Q: The target is the DNA/RNA-binding protein Alba from Nitrososphaerota, possibly a single domain of it: MILELNLSQKHLQSKETKSSKSPEERDVIFVGTKPIMTYVSATLTQLSTRPTVTIKARGKRITQAVDVSQMIVKRMDSVGYVISDVRISSDSLTSQDGKQRNVSTMEIDISKE

The starting antibody Fv, numbered sequentially along each chain, is: VH: QVQLTESGPGLVAPSQSLSITCTVSGFSLSNNNMHWVRQPPGKGLEWLVVIHSDGEADYNSALKSRLSISKDNSKSQVFLKMNSLQTDDTAMYYCARDIYDGYWGQGTTLTVSS VL: DIELTQSPATLSVTPGDSVSLSCRASQSIEMFLHWYQQKSHESPRLLIKYAKFRLSGIPSRFSGSGSGTDFTLSINSVETEDFGMYFCQQDDSPPLTFGGGTKLEIK

A model of the two together, with the target as the first chain:
């Protein structure tokens, strides 16, 4: 665990996550290109004050969102947290070249049973 | 059910080496990190080393020159070796899974004495 | 290395008293602080992980608070089974370190 997931990166991850969020989205974690432990630490932090935290991702980041959710459940099942809902959808986006492209999205809720 | 059991020599002379084994059941070493922690009699806990699920290890830097860890996933065993033992290495030695999961073995006592 | 300083070293109380045990870290460890109980001749038992999250099966009289550098384990209405040693432990930065412990003993 410790060597595979550098604890020093958890400190940097928390700082970066805070700077990217609005107050209305404090219980939503958008998975992007940062190290996976950034999202794990942010999720644990939000779970300390929120009954449910949602992990959201699009496209190729969906795999990482699943990975984050599984790492959280492994750490927190002894406390009683589970994946309580999974929602998938397809969004239509207009890219820079003006073309419509469909992008898969996933939302994963983590809450206490 | 998760079980961890340490086994070791019990009594060892100074300057000799310690070899202790943690045998586990109920989970896979390929999916879990394993730690060694020691506790001198009447004293606190000292973290020694972790071996990760992928076989990489991190050592407590104060003891790194004397420690080595390895595992055999197929036998569900983790091995700790400590060289150049001194009397202040006398302690209870525990193995633990992932440490934050709360699964610890019962411990094995090492006494370093002439 | 991150040093964890526990205070007091010993708490002498009567069953039914409420107590607070302190753990201070030498630098911010955010919420990466865990609490263990250790009774005589037993291995440590994890009570609370990530400062505030009580494990399933741990009595509700145990609670944790704090973040950053100052952390508290509270026991409301101590029971006779609660006497023993209490350790804090951090996994924010390697090496993992433990506090020196607080002994909770019967007055």
């Amino acid at each position: 665990m410790i060597l595979e997931l550098n604890l020093s990166q958890k400190h940097l991850q928390s700082k970066e996550t805070k700077s990217s969020k609005s107050p209305e989205e404090r219980d939503v974690i958008f998975v992007g290109t940062k190290p996976i432990m950034t999202y794990v630490s942010a999720t644990l932090t939000q779970l300390s004050t929120r009954p449910t935290v949602t992990i959201k991702a699009r496209g190729k980041r969906i795999t990482q969102a699943v990975d984050v959710s599984q790492m959280i459940v492994k750490r927190m099942d002894s406390v009683g947290y589970v994946i309580s809902d999974v929602r998938i959808s397809s969004d239509s986006l207009t890219s820079q070249d003006g073309k419509q492209r469909n992008v898969s999205t996933m939302e994963i809720d983590i809450s206490k049973e | 059910q998760v079980q961890l059991t340490e086994s070791g020599p019990g009594l060892v002379a100074p300057s000799q080496s310690l070899s202790i084994t943690c045998t586990v059941s109920g989970f896979s070493l390929s999916n879990n990190n394993m730690h060694w922690v020691r506790q001198p009699p009447g004293k606190g806990l000292e973290w020694l080393v972790v071996i990760h699920s992928d076989g990489e290890a991190d050592y407590n830097s104060a003891l790194k020159s004397r420690l080595s860890i390895s595992k055999d996933n197929s036998k569900s065993q983790v091995f700790l070796k400590m060289n150049s033992l001194q009397t202040d290495d006398t302690a209870m030695y525990y193995c633990a899974r992932d440490i934050y999961d709360g699964y610890w073995g019962q411990g094995t006592t090492l006494t370093v004495s002439s | 290395d991150i040093e964890l300083t526990q205070s007091p070293a010993t708490l002498s109380v009567t069953p039914g008293d409420s107590v607070s045990l302190s753990c201070r870290a030498s630098q911010s460890i955010e919420m990466f602080l865990h609490w263990y109980q250790q009774k005589s001749h037993e291995s440590p038992r994890l009570l609370i992980k990530y400062a505030k999250f009580r494990l399933s099966g741990i009595p509700s009289r145990f609670s944790g608070s704090g973040s950053g550098t100052d952390f508290t384990l509270s026991i409301n209405s101590v029971e006779t089974e609660d006497f023993g040693m209490y350790f804090c432990q951090q996994d924010d930065s390697p090496p993992l370190t433990f506090g020196g412990g607080t002994k909770l003993e019967i007055k």

A: All structures and outcomes here are computed predictions, and experiments might show something different.

Q: Take H: and L: as the binder's heavy and light chains, leaving target residues unprefixed. The first mutant combines H:Asn33Ala and L:Leu55Pro. H:Asn33 grazes Met1, Ile2 and Glu4, while L:Leu55 in CDR-L2 rests against Ser78. Is it predicted to be the better binder?

A: No, it is predicted to be far worse, with no reliable binding pose. Proline may distort CDR-L2, but either change could be responsible. The starting design remains the parent, the one that new changes are made on.

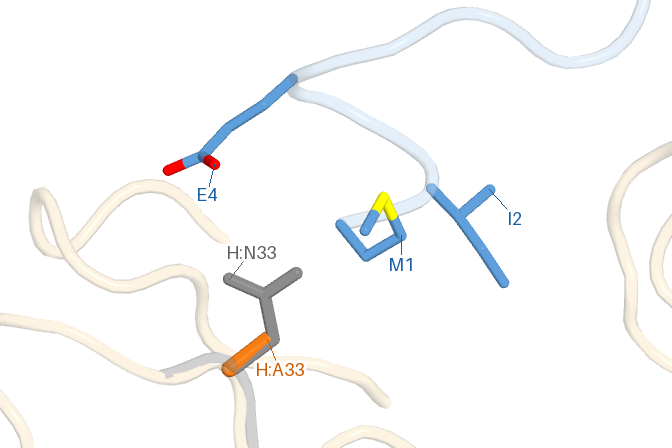
H:Asn33Ala is overlaid on the parent's pose near Met1, Ile2 and Glu4, with the old side chain gray, the new one orange and target residues blue. Throughout, dashed lines are the polar contacts of just the one model drawn; the text follows the consensus of the predictions, so the two can differ.

Q: H:Asp101 in CDR-H3 only brushes Lys74. Does H:Asp101Glu bind less well than the parent?

A: Yes, far less well in the prediction, and no dependable pose emerges. The charge is unchanged, so the extra length may disturb the loop; the faint contact doesn't explain the loss.

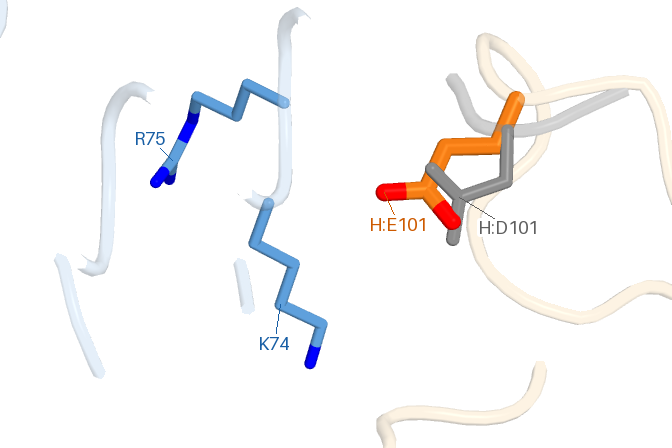
H:Asp101Glu is overlaid on the parent's pose beside Lys74 and Arg75.

Q: L:Asp92 in CDR-L3 just reaches Leu7. How does L:Asp92Lys stack up against the parent?

A: Ahead of it in predicted binding, so it becomes the parent. The lysine merely grazes Asn6, but the binder shifts. H:Asn33 now packs against and hydrogen-bonds to Glu4, H:His52 meets Leu7, and L:Tyr50 loses its hydrogen bond to Arg75. The benefit of reversing the charge seems indirect.

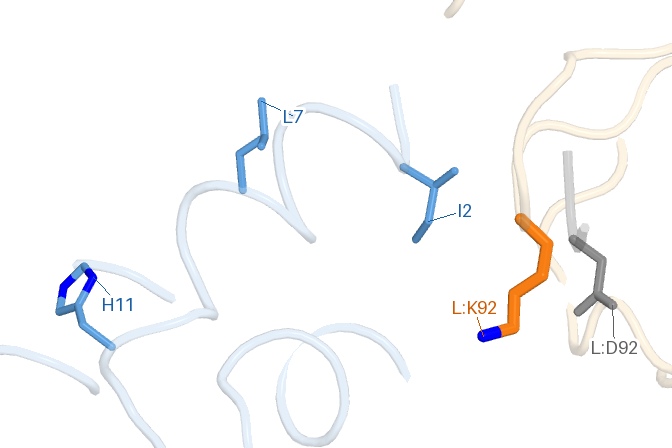
L:Asp92Lys is shown with Ile2, Leu7 and His11.

Q: Its neighbor L:Asp91 makes only glancing contact with Ile2. Briefly, what does L:Asp91Val do to binding?

A: It is predicted to impair it severely, leaving no credible pose. A branched, nonpolar side chain may suit this part of CDR-L3 poorly, though the old contact offers little explanation.

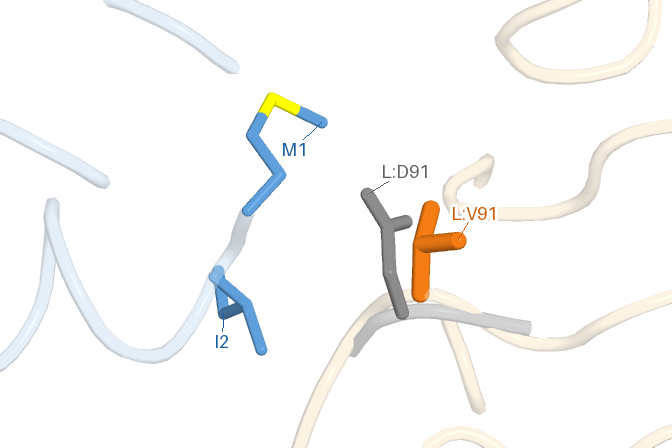
L:Asp91Val is overlaid on the parent's pose near Met1 and Ile2.

Q: H:Asp54 in CDR-H2 has no stable target contact, while L:Met31 in CDR-L1 lies against Ser41, Leu44 and Thr45. Is H:Asp54Asn with L:Met31Leu an improvement or a regression?

A: A predicted improvement, and both changes are carried forward. Leucine keeps the contacts with Leu44 and Thr45. The pose adjusts, restoring the L:Tyr50 hydrogen bond to Arg75 and giving up the recent heavy-chain contacts with Glu4 and Leu7. The less flexible leucine may fit this helix well, but its effect can't be separated from that of removing the heavy-chain charge.

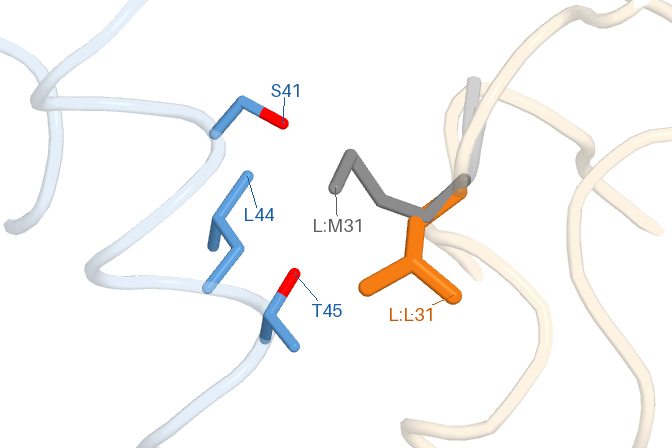
L:Met31Leu is shown against Ser41, Leu44 and Thr45.

Q: L:Phe53 in CDR-L2 nestles among Leu47, Ser48, Met76, Val79 and Tyr81. Suppose L:Phe53Trp is introduced. What happens to binding?

A: Little change is predicted, so the parent stays. Tryptophan covers the same largely hydrophobic patch and adds a hydrogen bond to Tyr81. As the binder moves, L:Phe32 gains contact with Leu44, but L:Ser56 loses its hydrogen bonds to Ser78. The gains and losses may cancel.

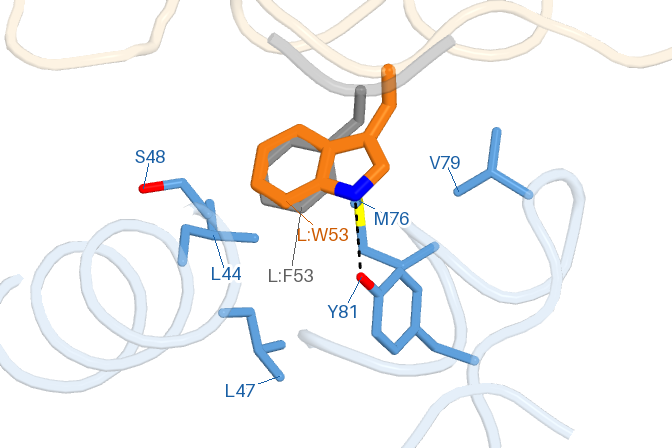
L:Phe53Trp is shown among Leu47, Ser48, Met76, Val79 and Tyr81.

Q: H:Asn32 in CDR-H1 hydrogen-bonds to Lys74. Is H:Asn32Tyr predicted to be the better binder?

A: No, it is predicted to be comparable, and it isn't kept. Tyrosine leans on Lys74, and L:Leu55 picks up contact with Ser78. Packing a ring against the lysine plausibly makes up for the lost hydrogen bond.

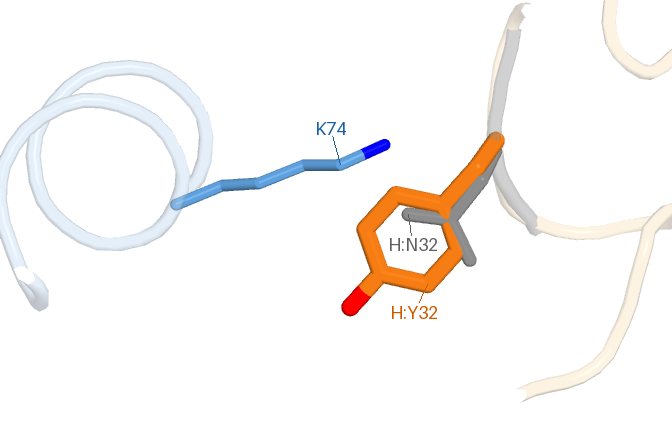
H:Asn32Tyr is shown beside Lys74.

Q: Back at L:Phe53, in its patch around Leu47, Met76 and Tyr81, does L:Phe53Ile bind less well than the parent?

A: Yes, its predicted binding is much poorer, and it can't be placed with confidence. Isoleucine is hydrophobic too, but probably can't span the patch as a broad, flat ring does.

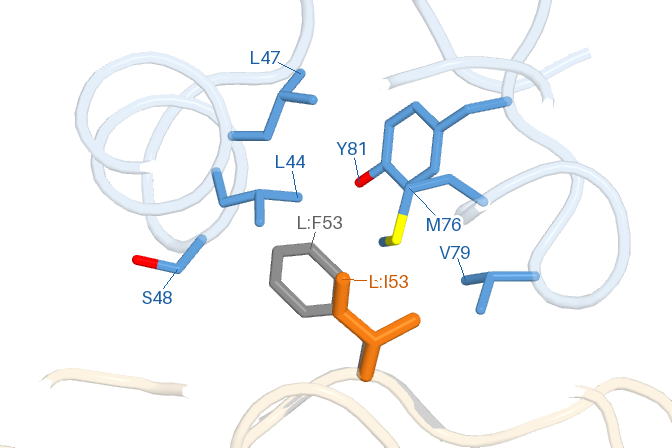
L:Phe53Ile is overlaid on the parent's pose among Leu47, Met76, Val79 and Tyr81.

Q: The next mutant pairs L:Phe53Trp, on that same patch, with L:Asp91Glu, where the aspartate now has no lasting target contact. How does it stack up?

A: It comes out ahead in the prediction and becomes the parent. L:Glu91 forms a salt bridge with Arg75. Tryptophan again bonds to Tyr81, with the same gain at L:Phe32 and losses at L:Ser56. Since tryptophan alone is about neutral, glutamate appears to tip the balance, perhaps because its extra carbon brings the charge within reach of Arg75.

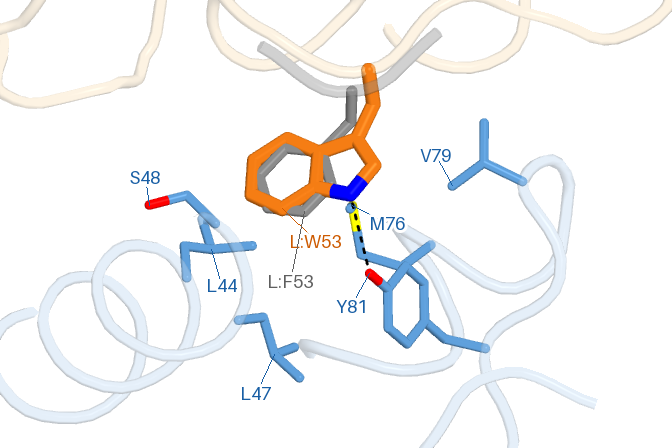
L:Phe53Trp is shown with Leu44, Leu47, Met76, Val79 and Tyr81.

Q: L:Phe32 now lies across Met37, Ser41 and Leu44, and L:Leu55 skims Val79. Briefly, how do L:Phe32Thr and L:Leu55Val together affect binding?

A: They sharply impair modelled binding. Neither new residue holds a target contact, and the pose moves, costing Lys74 its hydrogen bond with H:Asn32 and its salt bridge with H:Asp98. Losing the ring's support on the helix is a plausible cause, though the valine may contribute.

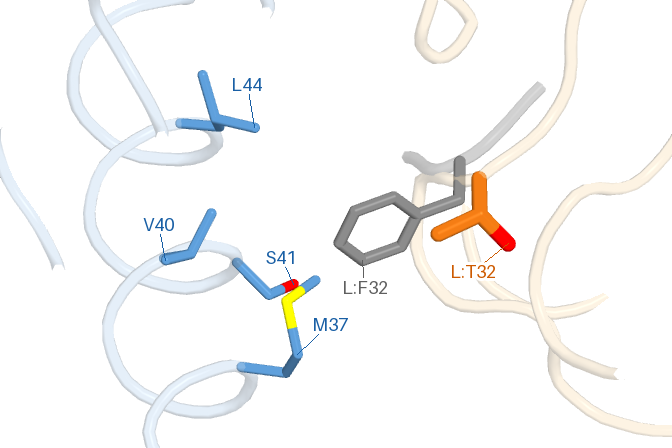
L:Phe32Thr is shown with Met37, Val40, Ser41 and Leu44.

Q: H:Asn31 hydrogen-bonds to Lys74 through its own backbone, and H:Tyr100 in CDR-H3 presses against Lys74 and Arg75. Is H:Asn31Tyr with H:Tyr100Asp an improvement or a regression?

A: A predicted regression. In a shifted pose, H:Tyr31 keeps the backbone bond and H:Asp100 makes a salt bridge with Arg75. That charge pair may not repay the lost aromatic packing, but neither change is tried alone.

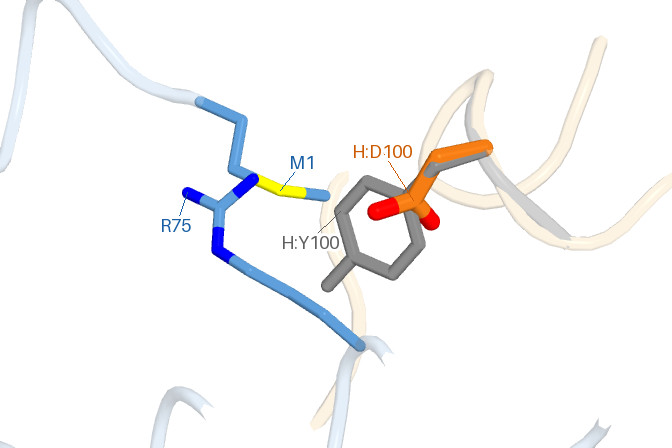
H:Tyr100Asp is shown near Met1 and Arg75, with the parent overlaid on the mutant's pose.

Q: L:Leu31 sits against Leu44. Does L:Leu31Asp bind less well than the parent?

A: Yes, it is expected to bind far less well, and it has no trustworthy pose. A carboxylate is costly to strip of water, and the nonpolar Leu44 probably offers nothing in return.

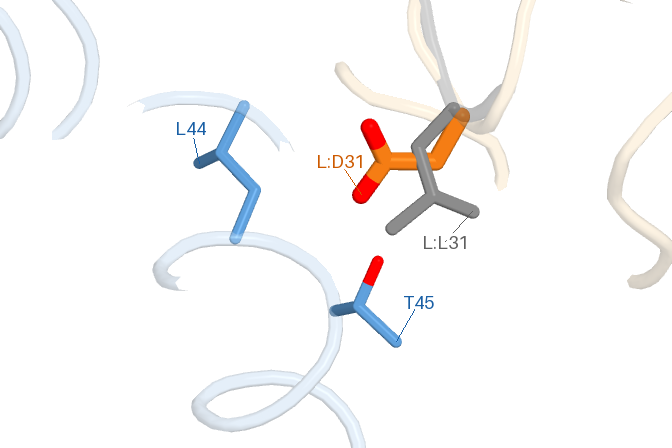
L:Leu31Asp is overlaid on the parent's pose beside Leu44 and Thr45.

Q: H:Asn32 bonds to Lys74, while L:Trp53 covers the hydrophobic patch and bonds to Tyr81. How does H:Asn32Trp with L:Trp53Val compare with the parent?

A: It falls far behind in predicted binding, without a convincing pose. Valine is probably too small for the patch, echoing isoleucine. Tyrosine is tolerated in place of H:Asn32, but the bulkier tryptophan could still add to the damage.

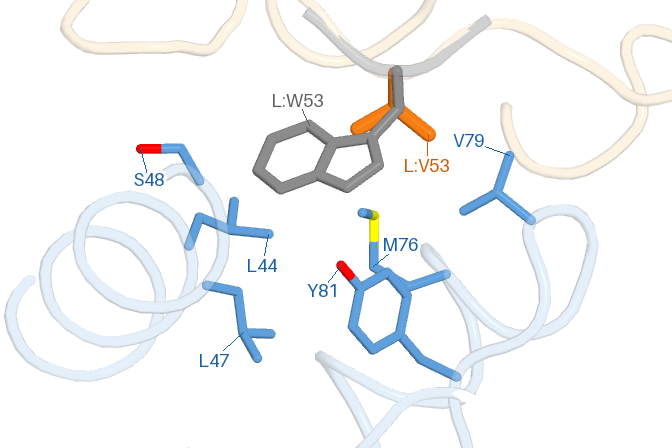
L:Trp53Val is overlaid on the parent's pose among Leu47, Met76, Val79 and Tyr81.

Q: H:Asp98 in CDR-H3 forms a salt bridge with Lys74. Briefly, what does H:Asp98Leu do together with L:Trp53Leu on the patch?

A: The pair greatly impairs computed binding, and the pose is left uncertain. It removes both a charge partner and an aromatic ring, and either loss might be enough.

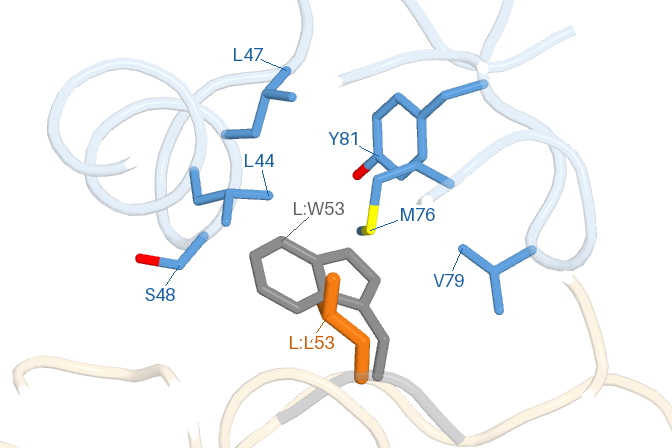
L:Trp53Leu is overlaid on the parent's pose among Leu47, Met76, Val79 and Tyr81.

Q: With H:Tyr100 against Lys74 and Arg75, and L:Leu55 just reaching Val79, is H:Tyr100Ser with L:Leu55Ile an improvement or a regression?

A: A large predicted regression. Serine makes no stable contact, isoleucine still only grazes Val79, and the binder shifts, breaking the salt bridge between L:Glu91 and Arg75. The missing ring seems the likelier cause, though it isn't isolated.

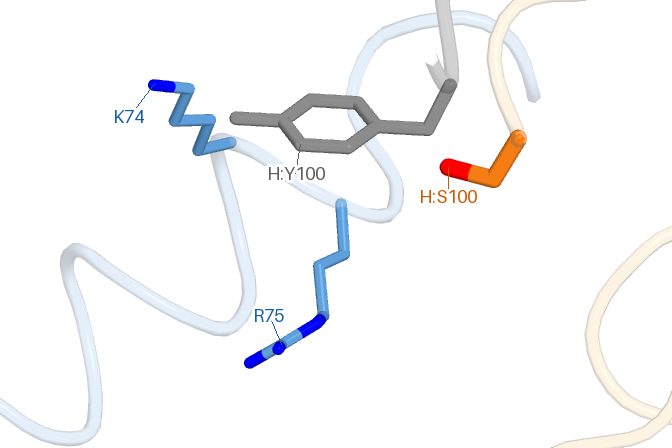
H:Tyr100Ser is shown beside Lys74 and Arg75.

Q: Suppose H:Tyr100Gly and L:Phe32Leu are introduced, replacing the ring on Lys74 and Arg75 and the ring on Met37, Ser41 and Leu44. What happens?

A: Binding is expected to weaken greatly. Glycine holds no contact, leucine only brushes Leu44, and the altered pose lacks the H:Asp98 salt bridge to Lys74. Both rings may help keep the charged groups aligned, though their shares are unclear.

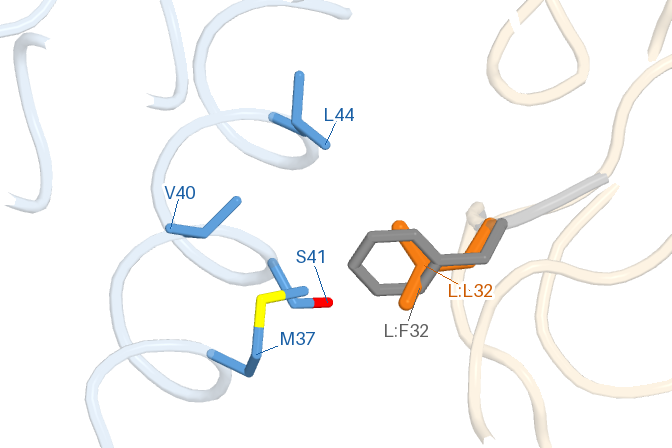
L:Phe32Leu is shown with Met37, Val40, Ser41 and Leu44.

Q: L:Leu31 contacts Leu44, and the framework residue L:Lys49 hydrogen-bonds to Ser78 and the backbone of Arg75. Is L:Leu31Tyr with L:Lys49Ile predicted to be the better binder?

A: No, it is predicted to be worse. Tyrosine lies against Thr45 and Ser48, hydrogen-bonding to the latter, and isoleucine meets Val79. The lysine's hydrogen bonds are gone, and H:Asn32 loses its bond to Lys74 as the pose moves. These polar losses may outweigh the new contacts.

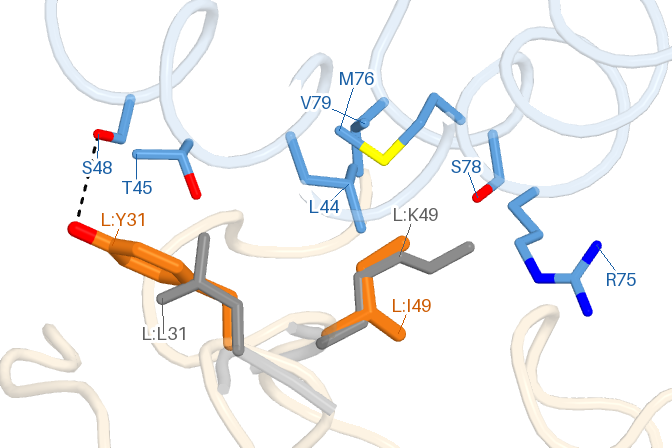
L:Lys49Ile and L:Leu31Tyr are shown with Leu44, Thr45, Ser48, Arg75, Ser78 and Val79.

Q: L:Trp53 still covers the patch and bonds to Tyr81, and L:Leu55 skims Val79. Does L:Trp53Phe with L:Leu55Met bind less well than the parent?

A: No, it is predicted to bind about as well, and the parent stays. Phenylalanine keeps Leu47, Ser48, Met76 and Tyr81 without the hydrogen bond, and methionine brushes Ser78 and Val79. The shifted pose loses the L:Phe32 contact with Leu44 and the L:Glu91 salt bridge. Either ring seems to serve, but the contacts don't explain why those losses cost so little.

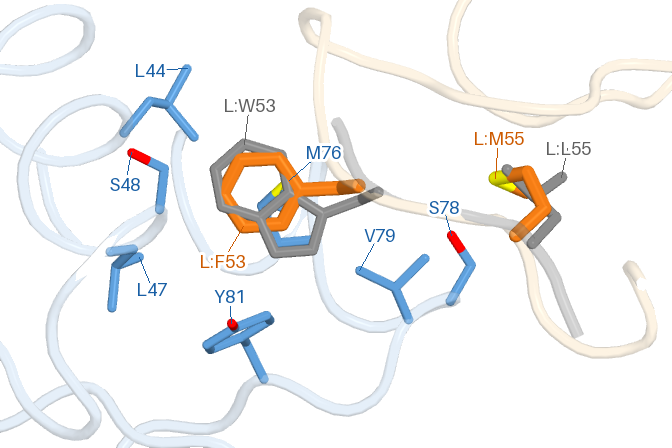
L:Trp53Phe and L:Leu55Met are shown with Leu47, Ser48, Met76, Ser78, Val79 and Tyr81.

Q: Which design is best overall?

A: The one carrying H:Asp54Asn, L:Met31Leu, L:Phe53Trp, L:Asp91Glu and L:Asp92Lys. It is predicted to bind far better than the start, with a confidently modelled interface. Its sequence is: VH: QVQLTESGPGLVAPSQSLSITCTVSGFSLSNNNMHWVRQPPGKGLEWLVVIHSNGEADYNSALKSRLSISKDNSKSQVFLKMNSLQTDDTAMYYCARDIYDGYWGQGTTLTVSS VL: DIELTQSPATLSVTPGDSVSLSCRASQSIELFLHWYQQKSHESPRLLIKYAKWRLSGIPSRFSGSGSGTDFTLSINSVETEDFGMYFCQQEKSPPLTFGGGTKLEIK

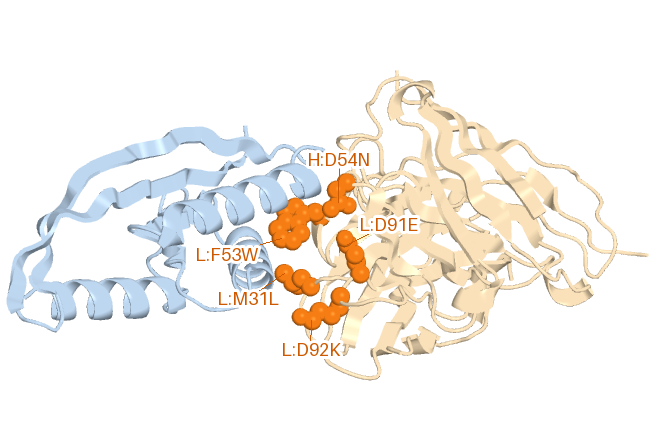
The final complex shows the target in pale blue and the binder in pale orange, with side chains that differ from the start as orange spheres.

Q: What does this target want from a binder?

A: The predictions favor an aromatic ring, tryptophan or phenylalanine, at L:53 on the patch of Leu47, Ser48, Met76, Val79 and Tyr81. Next to it, they favor nonpolar cover for Leu44 from L:Leu31, L:Phe32 and L:Tyr50, with L:Glu30 hydrogen-bonding to Ser41 nearby.

Around Lys74 and Arg75, they favor acidic partners at H:Asp98 and L:Glu91 alongside the ring of H:Tyr100, although the L:Glu91 bridge appears dispensable in one mutant. H:Asn31, H:Asn32, L:Lys49 and L:Tyr50 add hydrogen bonds there. Lysine over aspartate at L:92, and aspartate over glutamate at H:101, are preferred for less clear reasons.

The predictions argue against aliphatic residues at L:53, aspartate at L:31 and valine at L:91. Shrinking L:Phe32 or H:Tyr100, replacing L:Lys49 or H:Asp98 with a nonpolar residue, or putting proline at L:55 also looks unfavorable, though that evidence comes only from paired changes.